Interviewer: What is the target, and where does the binder sit?

Designer: It is a Hyphomicrobiales protein containing an alkaline proteinase inhibitor/outer membrane lipoprotein Omp19 domain. The binder, a nanobody, is modelled against a patch of strands and loops mixing hydrophobic and charged residues. All structures and outcomes here are computed, and none is measured.

Interviewer: The target sequence is: MKTHLRLAGALIAAFAASPAFSAQEPFLPAEKAAAILADGAPWSALAPDGKALKVTLAKDGTGSIRGPMPFALSVSWTVKGDAMCISGKMGTHCLRFRPVPGGLQGWDGDKPDLKFSR

The starting nanobody is: QWQLVESGGGLVQAGGSLRLSCTASGRLTDSTIIGWYRQTAGNEREWVAFILPRGATEYADSVKGRFTISRDNAKNTVYLQMNSLKPEDTAVYYCARYRRTTVFTPDLDYWGQGTPVTVSS

Modelled complex:
Amino acid sequence: MKTHLRLAGALIAAFAASPAFSAQEPFLPAEKAAAILADGAPWSALAPDGKALKVTLAKDGTGSIRGPMPFALSVSWTVKGDAMCISGKMGTHCLRFRPVPGGLQGWDGDKPDLKFSR
Amino acid sequence: QWQLVESGGGLVQAGGSLRLSCTASGRLTDSTIIGWYRQTAGNEREWVAFILPRGATEYADSVKGRFTISRDNAKNTVYLQMNSLKPEDTAVYYCARYRRTTVFTPDLDYWGQGTPVTVSS
């Protein structure tokens, strides 16, 4: 008789969550992300589809976005819960941020969004 | 699958008015970004005006105060009312639609065939 030992106890649980290889910086508190981003100087921002923007946000909750539209967009921003929300004529976009080398990576829920860099 | 058809172009004297229409084959909604470019011979297309989500508008500096864009979603039509026309407004006018991929980085993905406008001095 062949003995087929079940490996059910050994094969799975040890590999389901190896936190070291999936680690990212935790999300910043939204106020901290806003203090970094809204310093009045322009940021380069890159969308997931490769489109580039210039984003300037001021401490007073105002801002401007250039590219890829043929006109500059005046925007406002605020902190709303754990997100920083940017609003204008194109709509409202709320992002949480993780630090990355050279800037901040924005997230729309579970999806990577604008990456800000200098 | 979207098609855009422009109409209303023609010859007009300086100081006159024209209204251009752009009829879409697909449904226009309040979230659709659609508007107008224009082109003169030998030059790149130049942006004129857009209607944006929730009815916001943007205009090129060269047409502000003279041109008005509007939308009638029931007729699937966008209008460009052009007043106080100048010879430099002479161009082929194209209707254009953006597809949204993100709030701030939409793609320009549909063009009409164009309607010529000539403004005589």
């Amino acid at each position: 008789m062949k003995t087929h030992l079940r490996l059910a106890g050994a094969l799975i649980a040890a590999f389901a969550a190896s936190p070291a290889f999936s680690a990212q910086e935790p999300f910043l508190p939204a106020e901290k992300a806003a203090a970094i981003l809204a310093d009045g100087a322009p940021w380069s921002a890159l969308a997931p589809d490769g489109k580039a923007l210039k984003v300037t946000l001021a401490k007073d909750g105002t801002g401007s976005i250039r590219g890829p539209m043929p006109f500059a967009l005046s925007v406002s921003w605020t902190v709303k819960g754990d997100a920083m929300c940017i609003s204008g004529k194109m709509g409202t976009h709320c992002l949480r941020f993780r630090p990355v080398p050279g800037g901040l990576q924005g997230w729309d829920g579970d999806k990577p969004d604008l990456k800000f860099s200098r | 699958q979207w098609q855009l058809v422009e109409s209303g172009g023609g010859l007009v004297q300086a100081g006159g008015s024209l209204r251009l229409s752009c009829t879409a084959s697909g449904r226009l909604t309040d979230s659709t970004i659609i508007g107008w470019y224009r082109q003169t011979a030998g030059n790149e297309r130049e942006w004129v005006a857009f209607i944006l989500p929730r009815g916001a508008t943007e205009y090129a500096d060269s047409v502000k105060g003279r041109f008005t864009i509007s939308r009638d979603n029931a007729k699937n039509t966008v209008y460009l009312q052009m007043n106080s026309l100048k010879p430099e407004d002479t161009a082929v006018y194209y209707c254009a639609r953006y597809r949204r991929t993100t709030v701030f980085t939409p793609d320009l993905d549909y063009w009409g065939q164009g309607t010529p406008v000539t403004v005589s001095s």

Numbering is sequential along each chain, not by an antibody scheme. In the binder's CDR3 loop, D107 forms a salt bridge with target K51 but lies near target D49. Is D107T better, worse or equivalent?

Designer: A better binder, by prediction, so the change is kept. Threonine hydrogen-bonds to target K51, probably preserving a useful link while removing the repulsion between two negative charges.

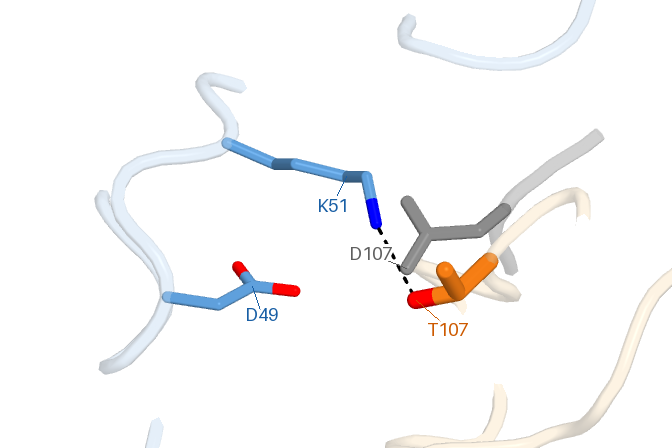
D107T beside target D49 and K51, with the old side chain gray, the new one orange and target residues blue. The close-ups each come from a single predicted structure, whose polar contacts are dashed; the text counts only contacts that most of the models share.

Interviewer: F104 in CDR3 lies against target I65, L73, I86, M90 and H93. Would F104N hurt binding?

Designer: Yes, it's predicted to hurt. Asparagine only grazes target M90, and binder V103 loses contacts too. A small polar amide seems a poor replacement for a ring in this largely hydrophobic patch.

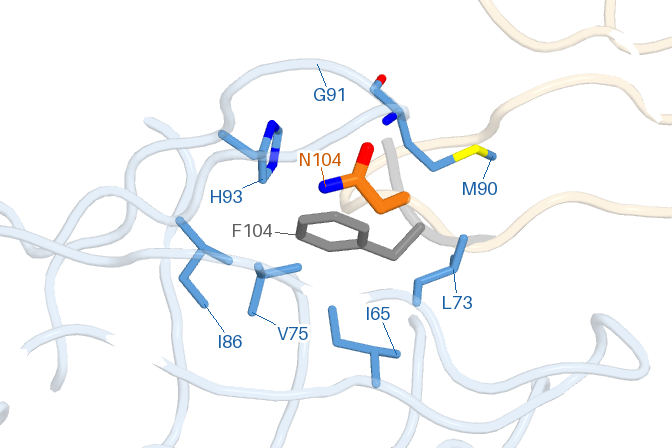
F104N among target I65, L73, I86, M90 and H93.

Interviewer: I33 in CDR1 touches target M90. With I33S, would the binder hold on more firmly?

Designer: No, far less firmly, the prediction says. The mutant cannot be placed reliably on the target, so its contacts are unknown. Serine may be too small and polar to support the methionine.

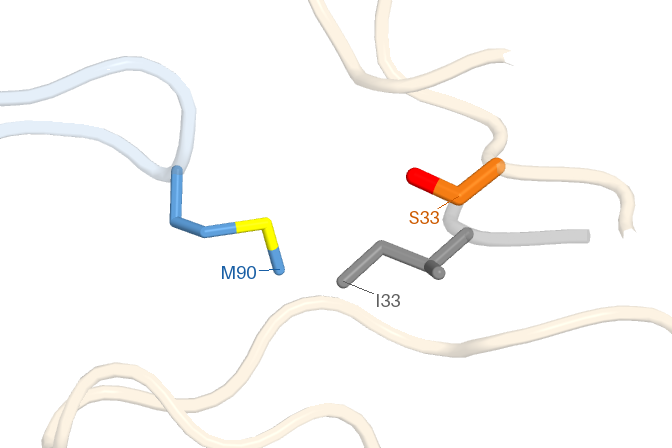
I33S with target M90.

Interviewer: In CDR2, A56 rests on target K89, and R54 brushes target G88, K89 and G91. T102 in CDR3 grazes target D113, while T29 in CDR1 has no lasting contact. Will the target be bound less tightly after T29S/R54G/A56G/T102G?

Designer: Yes, less tightly in the model. None of the new residues holds a contact, and binder L52 loses target F71. Three glycines may loosen the loops, but no single change can be blamed.

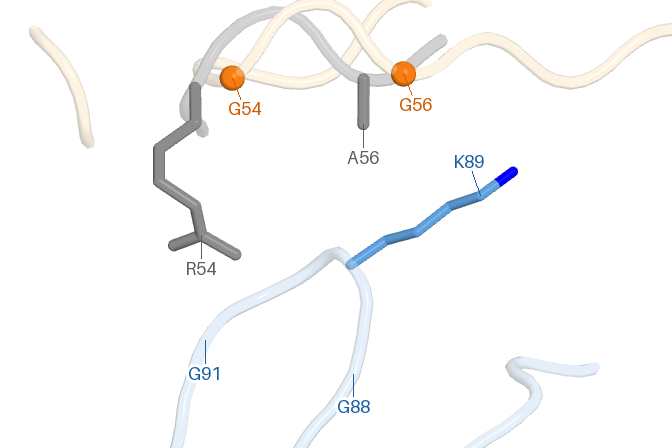
R54G and A56G near target G88, K89 and G91.

Interviewer: In CDR2, F50 covers target M69, P70 and F71, and L52 meets target F71, K89 and M90. Binder I33 also touches that M90, which R100 in CDR3 skims. Does I33W/F50L/L52W/R100I reduce binding?

Designer: Yes, it reduces predicted binding. W33 and I100 keep their predecessors' contacts and W52 adds target L73, but L50 retains only target F71. Binder T57 loses its backbone hydrogen bond to target K89. The bulkier set may displace CDR2, though the changes aren't separated.

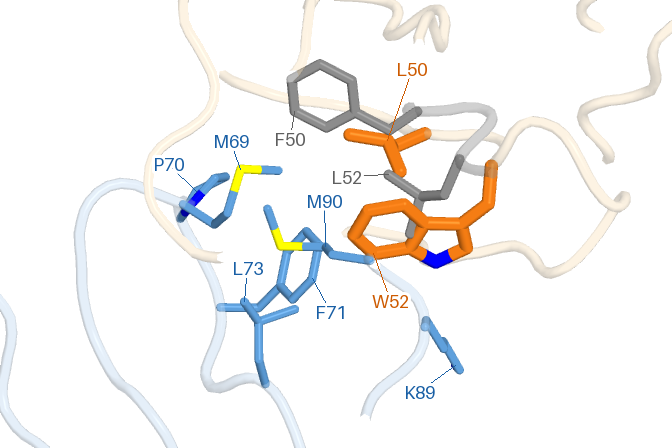
L52W and F50L against target M69, P70, F71, L73, K89 and M90.

Interviewer: P106 in CDR3 sits against target M69 and M90. How does P106W compare with the best design so far?

Designer: It is a better binder by prediction, and joins D107T. Tryptophan touches both methionines. Binder T102 gains target P48 and D49, and binder F104 trades target M90 for L95. The benefit may come from the loop resettling more than from the ring itself.

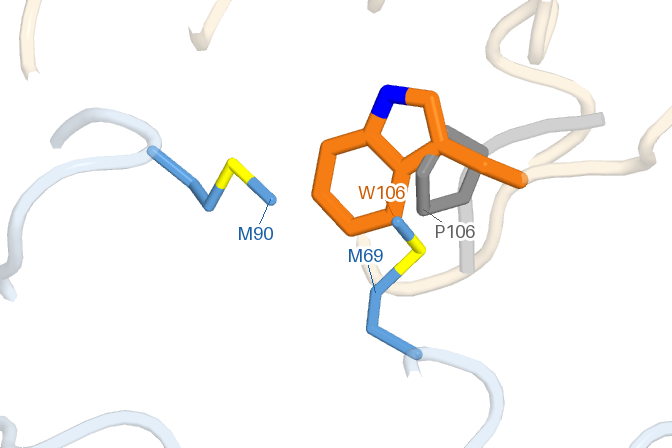
P106W beside target M69 and M90.

Interviewer: T101 in CDR3 hydrogen-bonds to target D49. Would T101N weaken the hold?

Designer: Yes, it's expected to. Asparagine keeps that bond, but binder T102 loses target P48, and binder F104 loses target L95 and L114. The cost seems to arise elsewhere in this version of the loop.

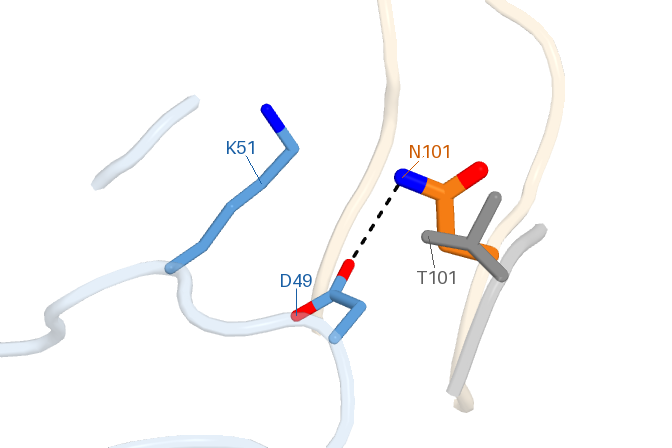
T101N near target D49 and K51.

Interviewer: Binder R100 now hydrogen-bonds to target H93. Would R100Q give a firmer grip?

Designer: No, the modelled grip is about the same, so arginine stays. Glutamine makes no stable contact here, which suggests that the bond and the positive charge add little.

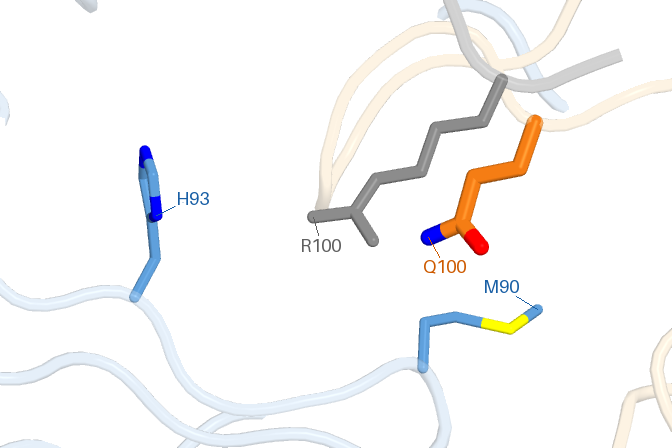
R100Q near target M90 and H93.

Interviewer: Binder F104 now meets target I65, I86, H93, L95 and L114. Will binding be looser after F104Y?

Designer: Yes, it's computed to be looser. Tyrosine gains a hydrogen bond to the backbone of target I86 and keeps the first three contacts, but loses both leucines. Accommodating a hydroxyl here probably costs more than the bond repays.

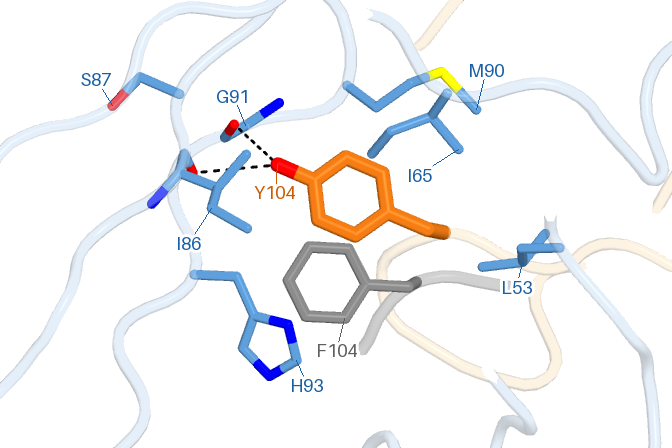
F104Y among target I65, I86 and H93.

Interviewer: Y98 in CDR3 leans on target M69. Does Y98P reduce binding?

Designer: Yes, predicted binding falls sharply. Proline loses that contact, and binder T107 loses its bond to target K51. Besides removing the aromatic ring, proline restricts the backbone and may distort the base of CDR3.

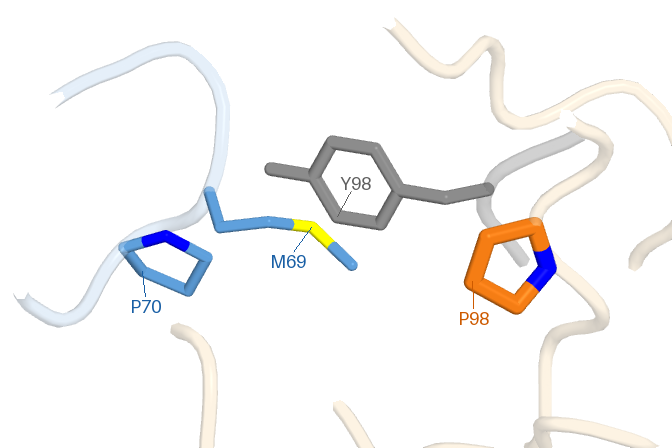
Y98P beside target M69 and P70.

Interviewer: Binder T102 now lies against target P48 and D49. Is T102G alone better, worse or equivalent?

Designer: Far worse, by prediction. Glycine merely brushes target D113, and binder T105 and T107 lose their hydrogen bonds to target D49 and K51. The loop as it currently stands may rely on this threonine for its position.

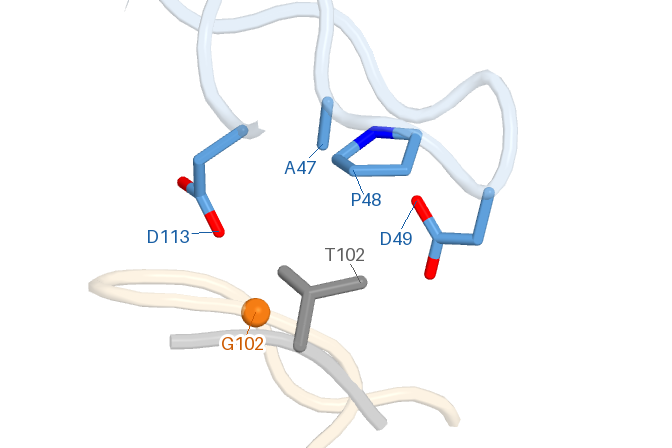
T102G with target A47, P48, D49 and D113.

Interviewer: Binder W106 contacts target M69 and M90. Would W106S hurt?

Designer: No, the prediction shows no real effect, and tryptophan stays. Serine only skims target K51, P68 and M69, but binder E58, R100 and T101 gain contacts that may compensate. A large side chain appears unnecessary here.

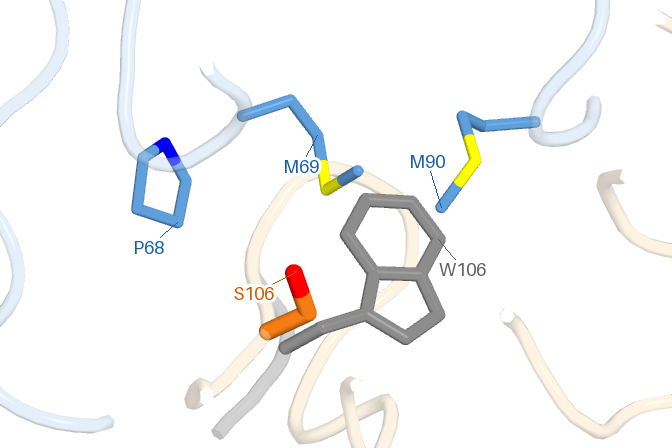
W106S near target P68, M69 and M90.

Interviewer: In CDR2, P53 grazes target M90, and R54 grazes target K89 and G91. Binder R100 and T107 hydrogen-bond to target H93 and K51, respectively. With P53F/R54S/R100I/T107D, would the binder hold more firmly?

Designer: No, much less firmly in the model. F53, S54 and I100 make no lasting contacts, while D107 regains the salt bridge to target K51. Returning a negative charge near target D49 may contribute, consistent with the D107T result, but the other changes could matter too.

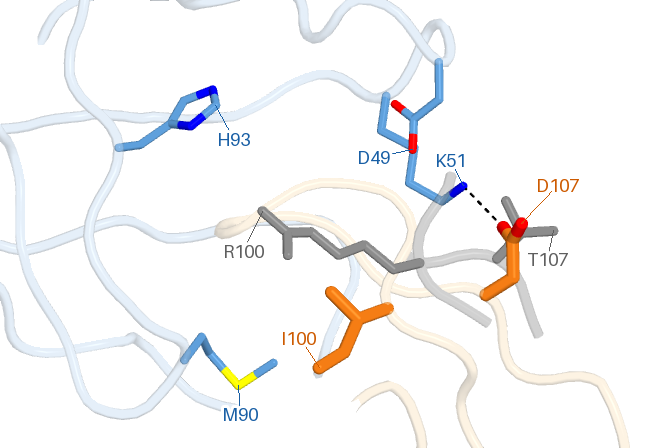
T107D and R100I with target D49, K51, M90 and H93.

Interviewer: T105 in CDR3 touches target A47, K51 and L53 and hydrogen-bonds to target D49. Will the target be held less tightly after T105N?

Designer: Yes, far less tightly, by prediction. Asparagine keeps the bond but loses target L53, and binder T101 and T102 let go of target D49. Threonine's methyl group probably provides a hydrophobic fit that an amide cannot.

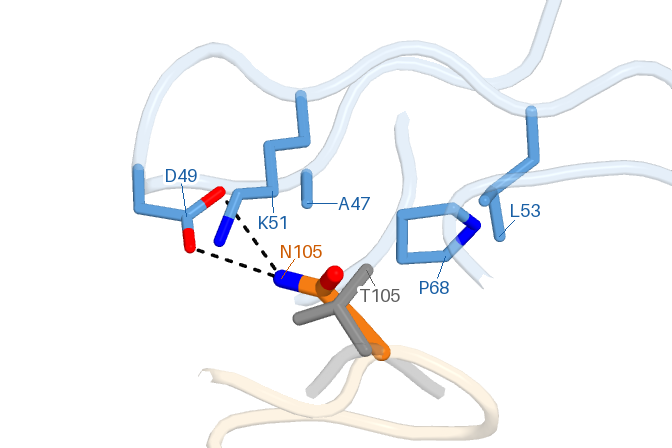
T105N among target A47, D49, K51 and L53.

Interviewer: Binder R100 and T101 bond to target H93 and D49, respectively. Binder T102 touches target P48 and D49, and binder W106 meets target M69 and M90. Does R100Q/T101N/T102G/W106P reduce binding?

Designer: No, it increases predicted binding, and this mutant becomes the best design so far. Q100 hydrogen-bonds to the backbone of target M90, and P106 fits against target P68, M69 and M90. N101 only brushes the target and G102 has no stable contact, while binder V103 regains target M90 and G91.

Singly, R100Q is predicted to be neutral, T101N harmful and T102G very harmful, but those mutants all carry W106. Together with proline, they may suit a different loop shape. The credit belongs to the combination.

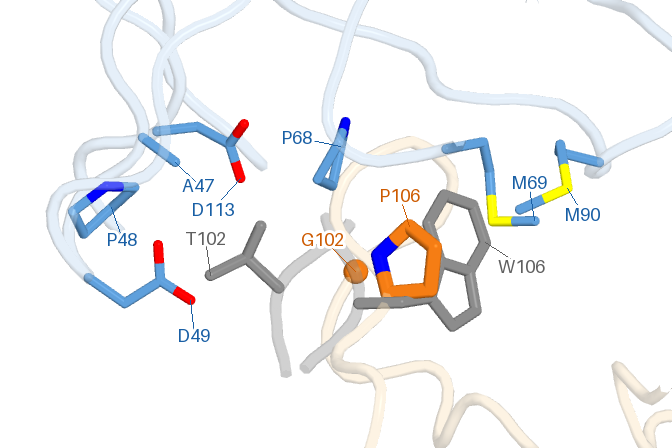
W106P and T102G with target P48, D49, P68, M69 and M90.

Interviewer: E58 in CDR2 touches target F71 and forms a salt bridge with target K89. How does E58W rate?

Designer: As a far worse binder, by prediction. Tryptophan touches target F71, L73 and K89 but cannot form the salt bridge, and binder I33 and L52 lose contacts. Both the lost charge and the added bulk could be responsible.

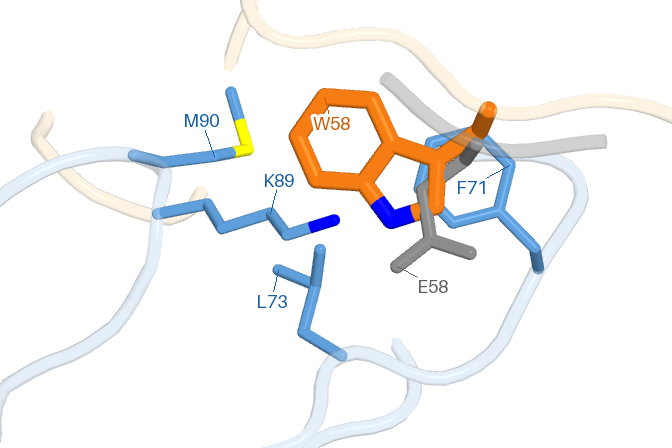
E58W beside target F71, L73, K89 and M90.

Interviewer: V103 in CDR3 lies along target M90, G91, T92 and H93. Would V103Q hurt?

Designer: Yes, it's predicted to. Glutamine keeps only target H93, and binder F104 loses target V75. Compact, hydrophobic valine probably fits this stretch better than a longer polar chain.

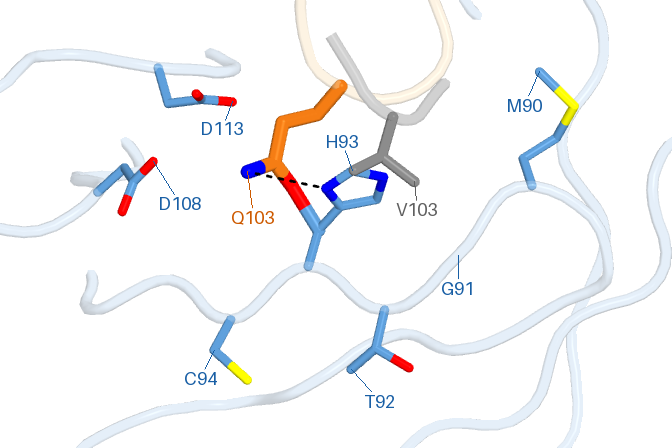
V103Q along target M90, G91, T92 and H93.

Interviewer: I34 in CDR1 has no consistent contact with the target. Would I34M make the hold firmer?

Designer: No, the expected hold is about as firm as before, so isoleucine stays. Methionine doesn't engage the target either, which probably explains why the swap matters little.

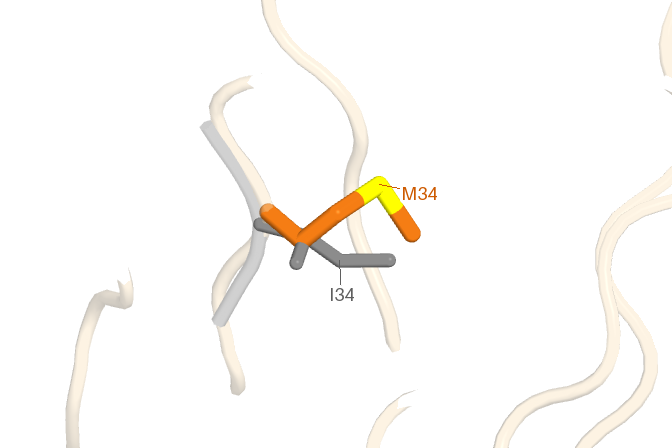
I34M, with no target residue close enough to be drawn.

Interviewer: Binder R54 now hydrogen-bonds to the backbone of target G88. Will binding be less tight after R54G?

Designer: No, about equally tight in the model, and the change isn't kept. Glycine loses the bond, which apparently adds little, perhaps because water can replace it.

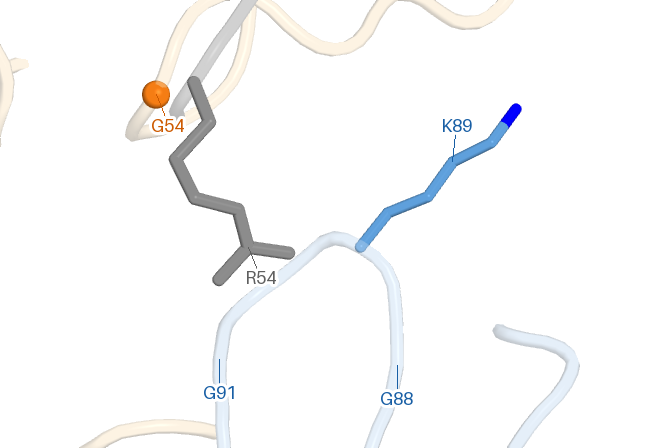
R54G near target G88, K89 and G91.

Interviewer: Which design is best overall?

Designer: The one carrying R100Q/T101N/T102G/D107T, with position 106 back at its original proline. It is predicted to bind far better than the start, and its interface is modelled with confidence.

Its sequence is: QWQLVESGGGLVQAGGSLRLSCTASGRLTDSTIIGWYRQTAGNEREWVAFILPRGATEYADSVKGRFTISRDNAKNTVYLQMNSLKPEDTAVYYCARYRQNGVFTPTLDYWGQGTPVTVSS

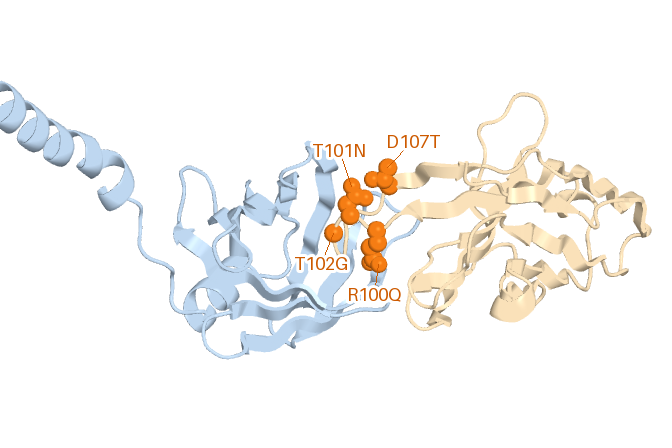
The final complex, with the target pale blue, the binder pale orange and side chains that differ from the start as orange spheres.

Interviewer: What does this target want from a binder?

Designer: The predictions favor hydrophobic cover for target M69, P70, F71 and M90, supplied by binder I33, F50, L52, Y98 and P106, along with framework Y37 and W47. In CDR3, they favor compact valine at 103, phenylalanine at 104 against target I65, V75 and I86, and threonine at 105 against target L53.

The two target lysines call for different partners. K89 suits the binder's negative E58, whereas K51, with target D49 nearby, suits a neutral hydrogen-bonding residue such as T107.

The predictions argue against polar replacements at binder 33, 103 and 104, proline at 98, asparagine at 105, tryptophan at 58 and aspartate at 107. Binder 34 and 54 tolerate the single changes tried. Positions 100 to 102 and 106 are best judged together, since a change that weakens predicted binding alone can belong to a better combination.